# Swapping nanobody side chains against a clostridial holo-ACP synthase

An arginine sits on the first helix of holo-[acyl-carrier-protein] synthase from Clostridia, its long side chain ending in a flat, positively charged group. Around it lies a mix of lysines, serines and oily residues. This enzyme is our target, and the binder is a 115-residue nanobody.

The target sequence: MIYGIGVDTTSVSRIEKSMKSDSFMRRVFGADELCMFEKKNYSAETVAANFAAKEALSKALGCGIMGFSLCEAQALRGENGVPYYKLSGKLEETIKEKKLRCLLSLTHEGGFATAFAVLEEEEN

The starting nanobody: QVQLVESGGGLVQAGGSLRLSCAASGFIDDKAFVYWYRQAPGKEREWVAAIFGGIGLIEYADSVKGRFTISRDNAKNTVYLQMNSLKPEDTAVYYCYVEDDDDYWGQGTQVTVSA

Computed backbone of the complex, before any changes:
């Protein structure tokens, strides 16, 4: 069963402005995301997509996860470029408690990045 | 055109509290990035708190985490910064900043924390 869905579109140029701040980058993104960005030469499209993924996940959860740290919801790429979430901290605990699986799709076009999150109930 | 007006600054003793308000004179997209920045004399402007997007994804600078709380009232077009346990090093001009399609800065409000 679908628990929730979330979609977010983020301006690449807005993210590009925020990327000038080391504090923004270090507080919003987890260590694995920062490592991935280095390998991609800090592409603003990639950073924007990862930010949109955090917002999309938050929308899919609704009011249940207010106050989680943004770095607890890392958006990473598998071997074939398929995006996925890596969760940690209180966010991970809540997702496990609710027995949810988080699915992610990303795209970017025309100066915008879009993330689509689906929360699925895990079943035995 | 959006204009931002900060209020609530002033002189306070260390350990005290202040609440800053930033009122917007026009529509602010609920996806806008909303920040409080500060600038101490002779130092570069730094962000202290931010709300990223419409769901209220919130981050703080390490120096203020646990003491400051950012919040947003979309119905009133107002952003707040609750500052508790103030220290002399929090002395600065505090600026409201909204990043939408355009960038909007407030004029700033002085916060002075005396020992």
């Amino acid at each position: 069963m679908i628990y929730g869905i979330g979609v977010d579109t983020t301006s690449v140029s807005r993210i590009e402005k925020s990327m000038k701040s080391d504090s923004f980058m270090r507080r919003v993104f987890g260590a694995d995301e920062l490592c991935m960005f280095e390998k991609k030469n800090y592409s603003a499209e990639t950073v924007a997509a990862n930010f949109a993924a955090k917002e999309a996940l938050s929308k899919a959860l609704g009011c249940g996860i207010m106050g989680f740290s943004l770095c607890e919801a890392q958006a990473l790429r598998g071997e074939n470029g398929v995006p996925y979430y890596k969760l940690s901290g209180k966010l991970e605990e809540t997702i496990k408690e609710k027995k949810l699986r988080c699915l992610l799709s990303l795209t970017h076009e025309g100066g915008f990045a879009t993330a689509f999150a689906v929360l699925e109930e895990e079943e035995n | 055109q959006v204009q931002l007006v900060e209020s609530g600054g002033g002189l306070v003793q260390a350990g005290g509290s202040l609440r800053l308000s930033c009122a917007a004179s026009g529509f602010i997209d609920d996806k806008a990035f909303v920040y409080w920045y500060r600038q101490a004399p002779g130092k570069e402007r730094e962000w202290v708190a931010a709300i990223f997007g419409g769901i209220g994804l919130i981050e703080y600078a390490d120096s203020v985490k646990g003491r400051f709380t950012i919040s947003r009232d979309n119905a009133k077009n107002t952003v707040y910064l609750q500052m508790n346990s103030l220290k002399p090093e929090d002395t600065a001009v505090y600026y409201c900043y909204v990043e939408d399609d355009d960038d909007y800065w407030g004029q700033g409000t002085q916060v002075t924390v005396s020992a």

Every structure and outcome here is computed, so binding is forecast by a model and never measured. Residues are numbered straight along each chain, with no antibody numbering scheme. Swaps are always in the nanobody, and each design is made from and compared with the reference, the best design so far. The first reference is the starting nanobody, which the model cannot place on the target with confidence.

1. Tyr35Ala/Ile55Phe/Leu57Phe/Asp100Phe is predicted to weaken binding. The swaps strip a ring from CDR1, the first binding loop, and add aromatic rings to CDR2 and CDR3. Neither this design nor the reference settles into a reliable position, so there are no contacts to explain the loss.

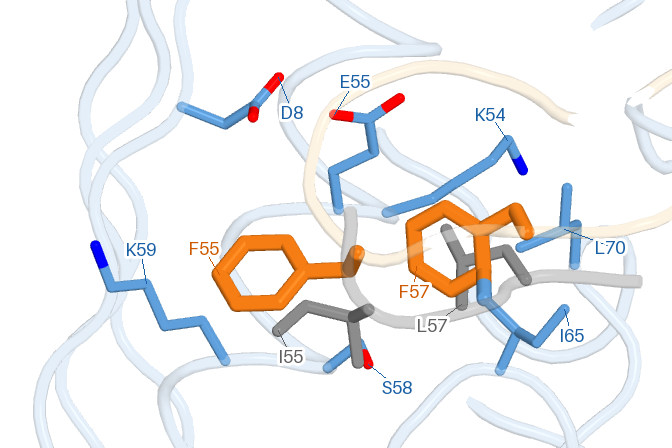
Leu57Phe and Ile55Phe near the target's Lys54, Glu55, Lys59 and Leu70, with old side chains in gray, new ones in orange and target residues in blue. Dashes in these pictures mark polar contacts in a single prediction; only those that persist from model to model count as bonds in the text.

2. Glu99Arg/Asp100Asn comes out behind in the prediction. CDR3 gives up two negative charges and gains a positive one. That could be unwelcome near the target's basic residues, but with the placement still uncertain, this is only a guess.

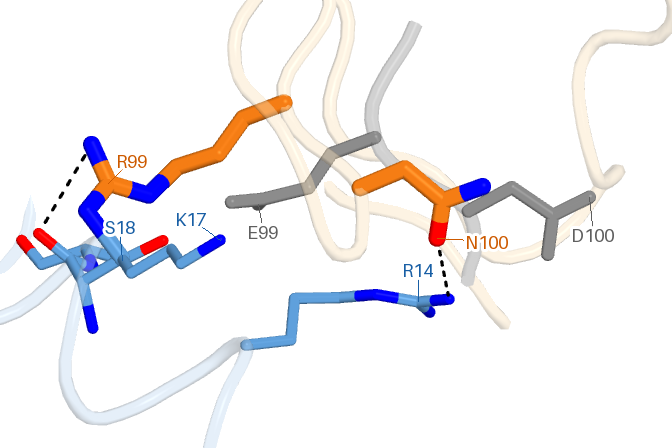
Glu99Arg and Asp100Asn with the target's Arg14, Lys17 and Ser18.

3. With Phe33Met/Tyr35Arg/Phe52Tyr/Asp103Ile, predicted binding weakens. CDR1 trades two rings for flexible chains, CDR2 gains a hydroxyl and CDR3 loses an acid. No dependable complex emerges, and the four effects cannot be separated.

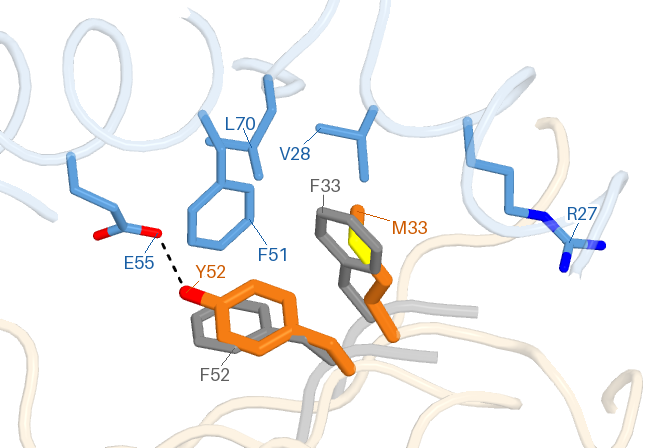
Phe52Tyr and Phe33Met by the target's Arg27, Val28 and Phe51, with the old binder laid onto the new pose.

4. Glu99Tyr falls behind the reference in the prediction. As a lone swap, it shows that the model prefers the acid to a bulky, neutral ring at this CDR3 position. The docking remains too uncertain to say why.

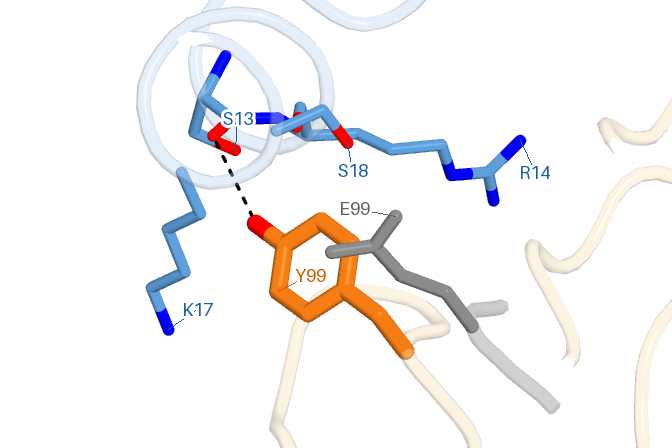
Glu99Tyr alongside the target's Ser13, Arg14, Lys17 and Ser18.

5. Leu57Phe/Glu59Met is predicted to strengthen binding, and becomes the reference. The nanobody now has a credible position. In CDR2, Phe57 lies against the target's Lys54, Glu55, Ser58 and Leu70, while Met59 rests on the target's Arg27 and Val28. Both swaps plausibly help bury nonpolar surface, including the carbon stems of charged side chains. Neither can claim the gain alone, and Phe57 also appeared in design 1 among different companions.

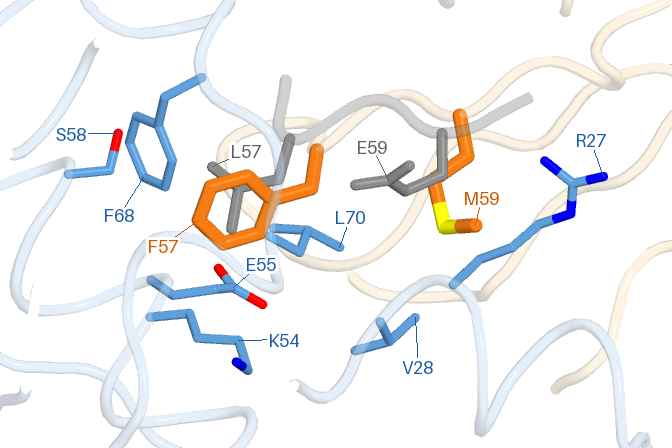
Leu57Phe and Glu59Met with the target's Arg27, Val28, Lys54, Glu55, Ser58 and Leu70.

6. Tyr35Val/Phe57Leu is predicted to weaken binding sharply, and the model loses its grip on the pose. In the reference, the nanobody's Tyr35 hydrogen-bonds to the target's Ser18, which a valine side chain cannot do. Leucine also offers less surface than Phe57 to the patch around the target's Leu70. Either loss, or both, could be responsible.

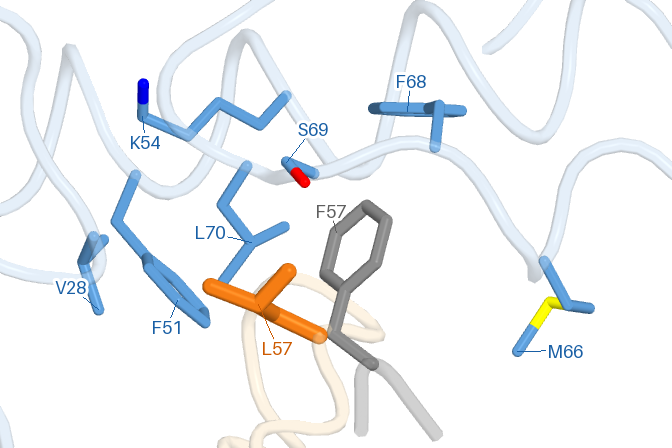
Phe57Leu near the target's Phe51, Lys54, Phe68 and Leu70, with the variant laid onto the earlier design's pose.

7. Asp29Val/Gly56Asp/Asp100Thr/Asp103Ser lands far behind in the prediction. The swaps remove the salt bridges from the nanobody's Asp29 and Asp100 to the target's Arg14, and from its Asp103 to the target's Lys17. Gly56 had no lasting contact, though replacing a glycine can strain a loop. The placement becomes unreliable, perhaps because so much charge pairing goes at once.

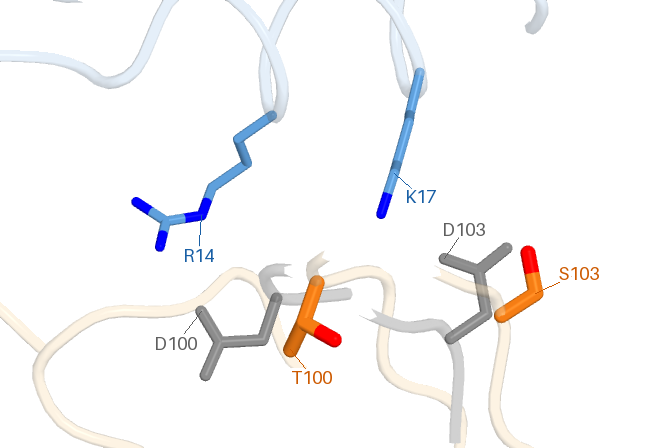
Asp100Thr and Asp103Ser by the target's Arg14 and Lys17, with the variant superimposed on the earlier design's pose.

8. Predicted binding drops with Phe33Met/Glu99Phe. The nanobody's Phe33 had nestled among the target's Arg14, Ile15, Ser18, Phe24 and Phe51. Its Glu99 had leaned on the target's Lys17 and hydrogen-bonded to both the side chain and backbone of Ser18. Methionine lacks the flat ring and phenylalanine lacks the polar tip, which may be why no trustworthy pose remains.

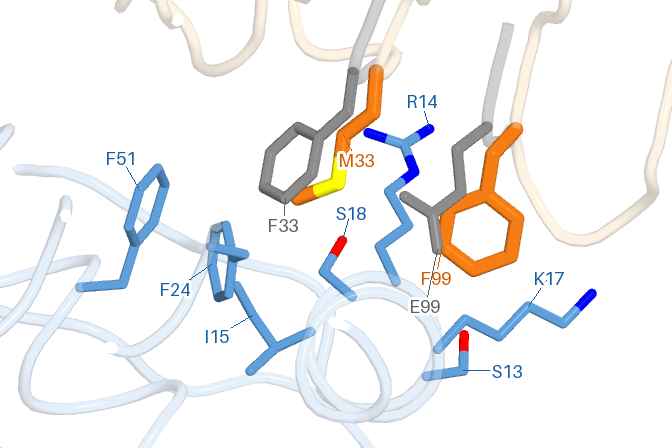
Phe33Met and Glu99Phe among the target's Arg14, Lys17, Ser18, Phe24 and Phe51.

9. Asp101Asn/Asp102Glu comes out behind in the prediction, with the docking again in doubt. The nanobody's Asp101 had made a backbone hydrogen bond to the target's Lys17, which Asp102 only grazed. Such mild swaps need not disturb either contact, so the contacts don't explain the result. Losing a negative charge near the lysine is one possibility.

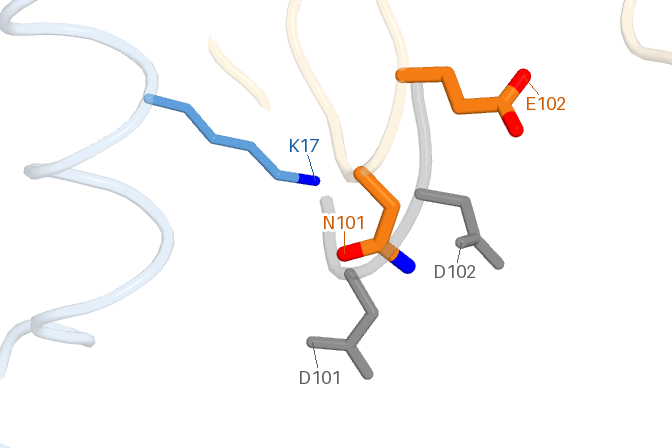
Asp101Asn and Asp102Glu beside the target's Lys17.

10. Phe52Trp/Ile55Val/Met59Asp/Glu99Asp is predicted to strengthen binding, and all four swaps carry forward. Where Phe52 reached only the target's Phe24, the larger Trp52 also covers Arg27, Val28 and Phe51. Asp59 replaces methionine's nonpolar contacts with a salt bridge to that same Arg27. Val55 keeps the backbone hydrogen bond to the target's Glu55 and lies against it and Lys59. Asp99 retains the bonds to the target's Ser18 and adds contact with Arg14.

Elsewhere, the nanobody's Tyr37 gains a hydrogen bond to the target's Ser21, while its Asp100 and Asp103 lose their bonds to Lys17. One like-charge pairing disappears (nanobody Lys31, target Lys59) and another appears (nanobody Lys65, target Arg27). Broader burial and the new salt bridge are plausible reasons for the gain, though no swap is isolated.

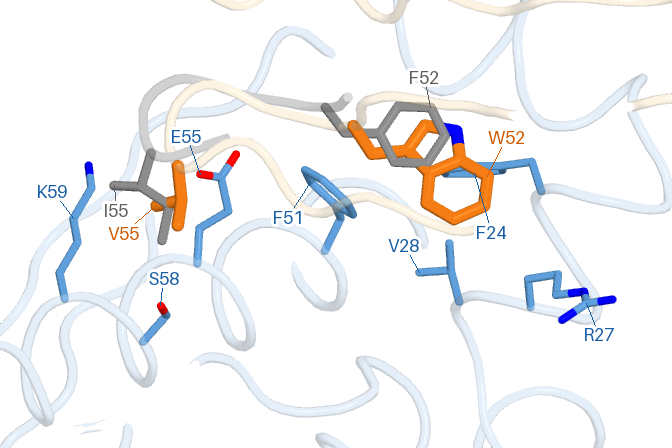
Phe52Trp and Ile55Val with the target's Phe24, Arg27, Val28, Phe51, Glu55 and Lys59.

11. Lys31Met/Phe33Pro/Gly54Pro/Asp59Ala weakens predicted binding by a wide margin. The nanobody's Lys31 had formed a salt bridge with the target's Asp8 and a hydrogen bond to the backbone of Thr9. The Phe33 ring and the Asp59 salt bridge go too. Proline is stiff and has no backbone NH, so it may also upset the backbone bond from Gly54 to the target's Glu55. The model can no longer seat the nanobody reliably.

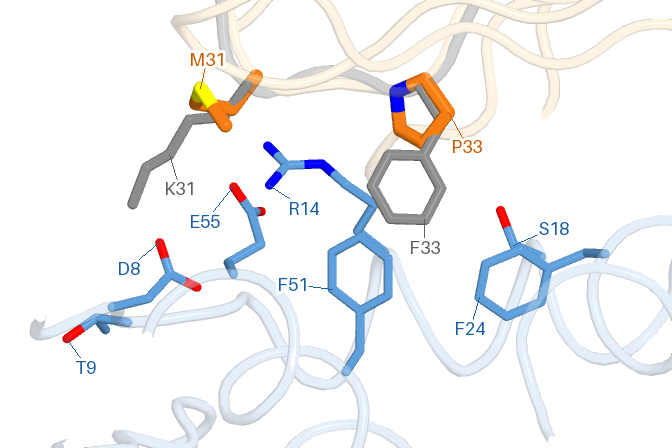
Lys31Met and Phe33Pro near the target's Asp8, Thr9, Phe24 and Phe51, with the variant overlaid on the earlier design's pose.

12. Asp29Tyr is predicted to weaken binding. This CDR1 aspartate had paired with the target's Arg14, and tyrosine finds no steady partner. Small contacts shift elsewhere: the nanobody's Asp100 regains its backbone bond to the target's Lys17, while Tyr37 and Asp101 lose hydrogen bonds to the target's Ser21 and Ser13. One swap cannot tell us whether the missing charge or the added bulk is to blame.

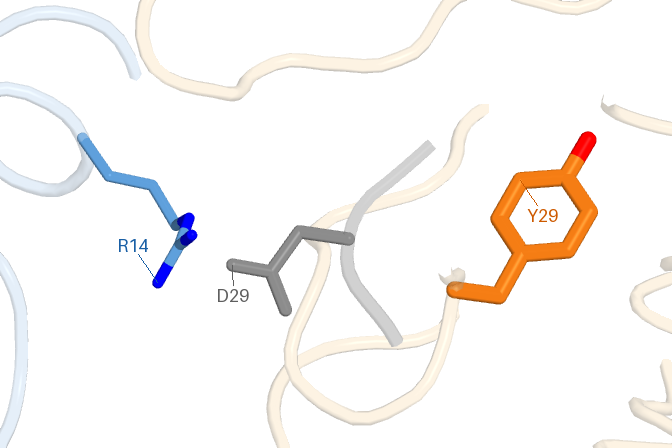
Asp29Tyr next to the target's Arg14.

13. Val55Ile/Asp99Glu leaves predicted binding about level, so the reference stays. Ile55 makes the same contacts as valine, and Glu99 still hydrogen-bonds to the target's Ser18, though it loses that residue's backbone and Arg14. The nanobody's bonds to the target's Ser21 and Ser13 also lapse, at little apparent cost. Because this undoes half of design 10, that gain probably came from Trp52, Asp59 or both.

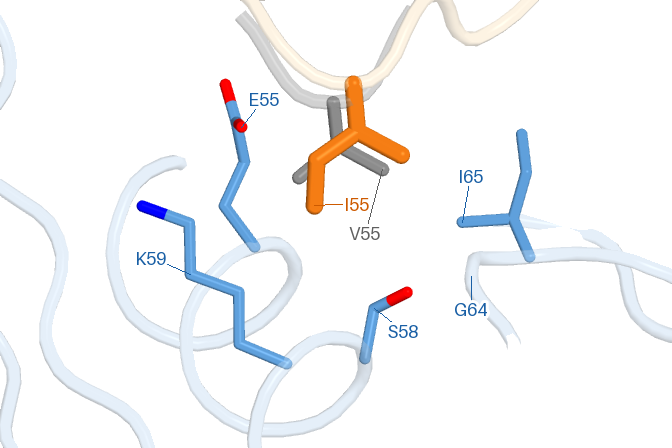
Val55Ile beside the target's Glu55, Ser58, Lys59, Gly64 and Ile65.

14. The prediction puts Lys31Ala/Phe33Leu/Gly53Leu/Asp100Leu far behind, with no convincing placement. The nanobody gives up salt bridges to the target's Asp8 and Arg14, along with the ring at position 33. Gly53 had only brushed the target's Phe51 and Glu55, but a leucine there may lack room. Any of these could contribute.

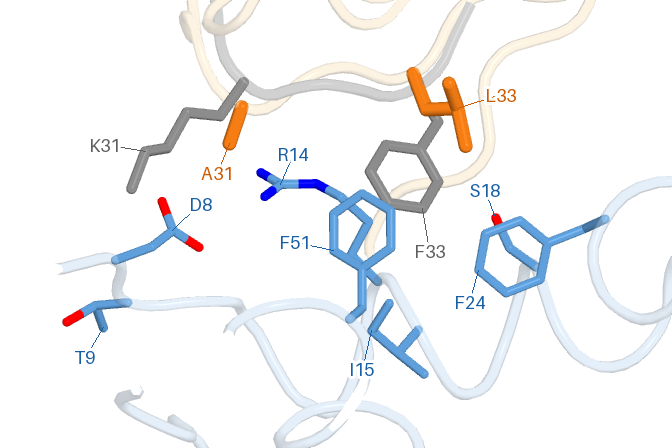
Phe33Leu and Lys31Ala by the target's Asp8, Arg14, Phe24 and Phe51, with the variant placed on the earlier design's pose.

15. Val55Arg comes out behind in the prediction. Arginine keeps valine's contacts with the target's Glu55 and Lys59 and adds a hydrogen bond to Ser58, while the nanobody's Asp103 regains its salt bridge to Lys17. Hydrogen bonds to the target's Ser13, Ser21 and Ser18 backbone are lost, but design 13 shed those without penalty. A long, positive side chain beside the target's Lys59 may simply suit this spot less well than a compact, nonpolar one.

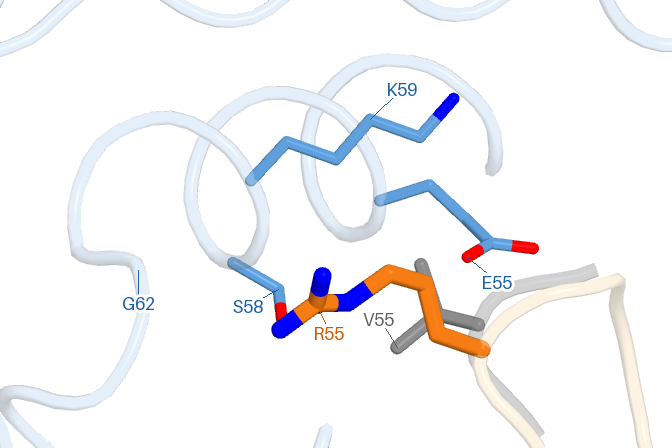
Val55Arg with the target's Glu55, Ser58 and Lys59.

16. Asp29Ser is predicted to strengthen binding greatly, and becomes the reference. The salt bridge to the target's Arg14 gives way to a glancing touch. The nanobody's Asp103 comes to rest on the target's Lys17, and its Asp101 loses a hydrogen bond to Ser13. These contacts don't account for so large a gain. Since tyrosine lost here and serine wins, the bridge looks dispensable, and a small, neutral residue may let CDR1 settle better.

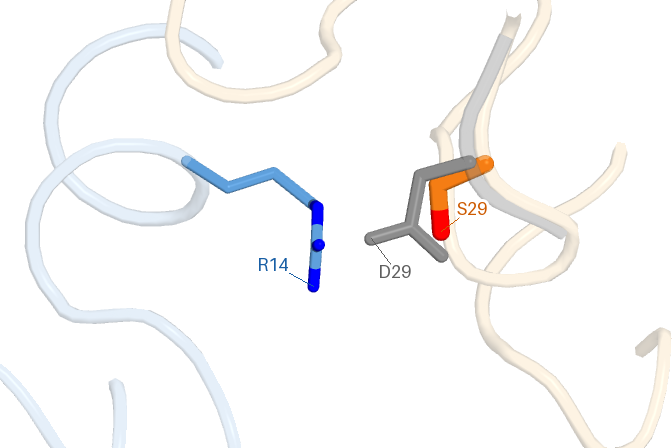
Asp29Ser beside the target's Arg14.

17. With Phe33Ser, predicted binding falls steeply. Serine keeps none of the ring's contacts with the target's Arg14, Ile15, Ser18, Phe24 and Phe51, and the nanobody's hydrogen bonds to Ser21 and Ser11 go as well. This single swap is the clearest evidence that Phe33 is an anchor, probably because it fills a largely hydrophobic hollow. The designs with methionine, proline or leucine here also lost, though each carried other swaps.

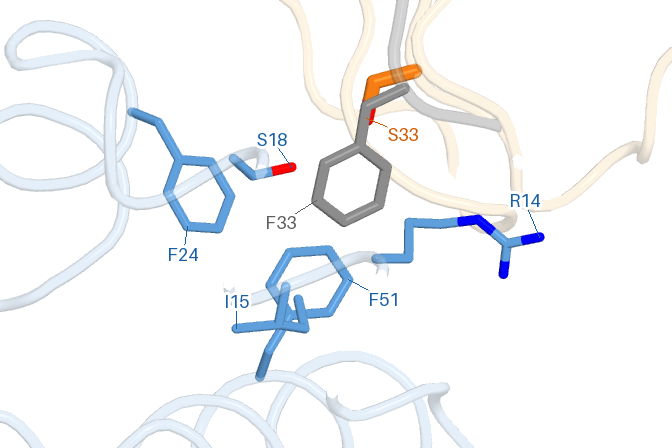
Phe33Ser amid the target's Arg14, Ile15, Ser18, Phe24 and Phe51.

18. Val55Gln/Asp100Leu trails far behind in the prediction. In the current reference, Val55 also reaches the target's Gly64 and Ile65. Glutamine loses both and touches Ser58 instead. Leu100 makes a backbone hydrogen bond to the target's Lys17 but cannot replace the salt bridge to Arg14, and bonds to the target's Ser11, Ser21 and Ser18 backbone disappear. A polar group in an oily spot and an oily group in a charged one may both be costly.

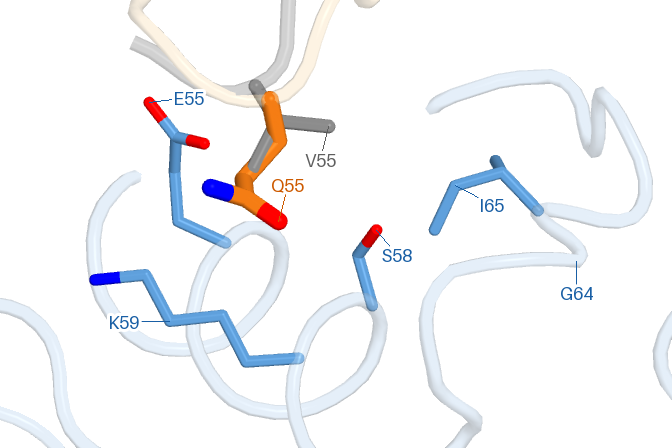
Val55Gln with the target's Glu55, Ser58, Lys59, Gly64 and Ile65.

19. Tyr35Thr/Tyr97Phe is predicted to weaken binding severely. Threonine has a hydroxyl but seems too short to reach the target's Ser18, and Phe97 loses tyrosine's faint contact with Lys17. The damage spreads: the nanobody's Trp52 shifts from the target's Arg27 toward Leu70, its Asp62 loses a salt bridge to Arg27, and its Tyr37 lets go of Ser21. Tyr35 is the likelier cause, since every design that replaced it lost, but it was never swapped alone.

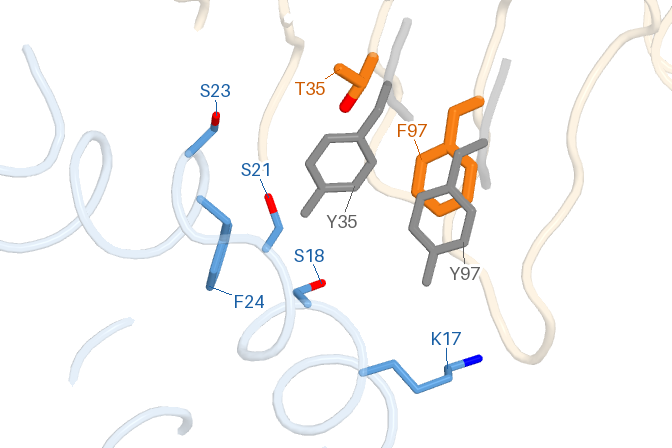
Tyr35Thr and Tyr97Phe near the target's Lys17, Ser18, Ser21 and Phe24.

The best design overall is design 16, which differs from the start by Asp29Ser/Phe52Trp/Ile55Val/Leu57Phe/Glu59Asp/Glu99Asp. It is predicted to bind far better than the starting nanobody, though the model is only moderately confident of its interface.

The final sequence: QVQLVESGGGLVQAGGSLRLSCAASGFISDKAFVYWYRQAPGKEREWVAAIWGGVGFIDYADSVKGRFTISRDNAKNTVYLQMNSLKPEDTAVYYCYVDDDDDYWGQGTQVTVSA

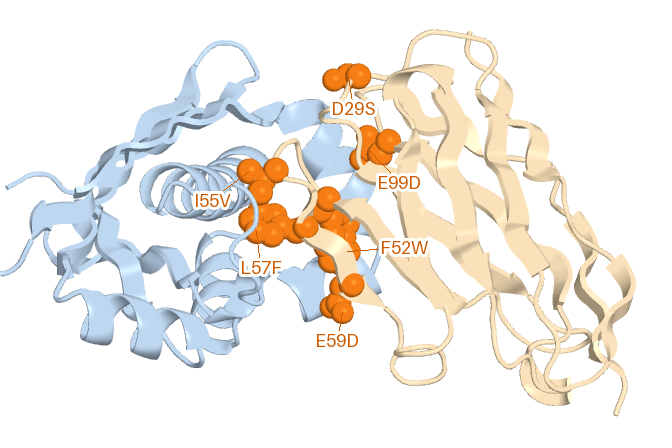
The whole final complex, with the target in pale blue, the nanobody in pale orange and side chains that differ from the start as orange spheres.

So what does this target want? The predictions favor an aromatic core, with the nanobody's Phe33 and Trp52 covering the target's Phe24 and Phe51, and its Phe57 against the target's Phe68 and Leu70. Phe33 has the most direct support. Beside this core, they favor a branched, nonpolar residue at nanobody position 55, either valine or isoleucine, and keeping Tyr35 to reach the target's Ser18.

Around the rim, the favored design matches charges. The nanobody's Asp59 and Asp62 meet the target's Arg27, its Asp100 meets Arg14, and its Lys31 meets Asp8, although none of these pairs was tested alone. Either acid appears to serve at nanobody position 99, where it bonds to the target's Ser18.

The predictions argue against shrinking the aromatic anchors, stripping acids from CDR3, or putting a long polar side chain at nanobody position 55. They also warn against prizing every salt bridge: at nanobody position 29, a small serine is favored over both a bulky tyrosine and the aspartate that paired with the target's Arg14.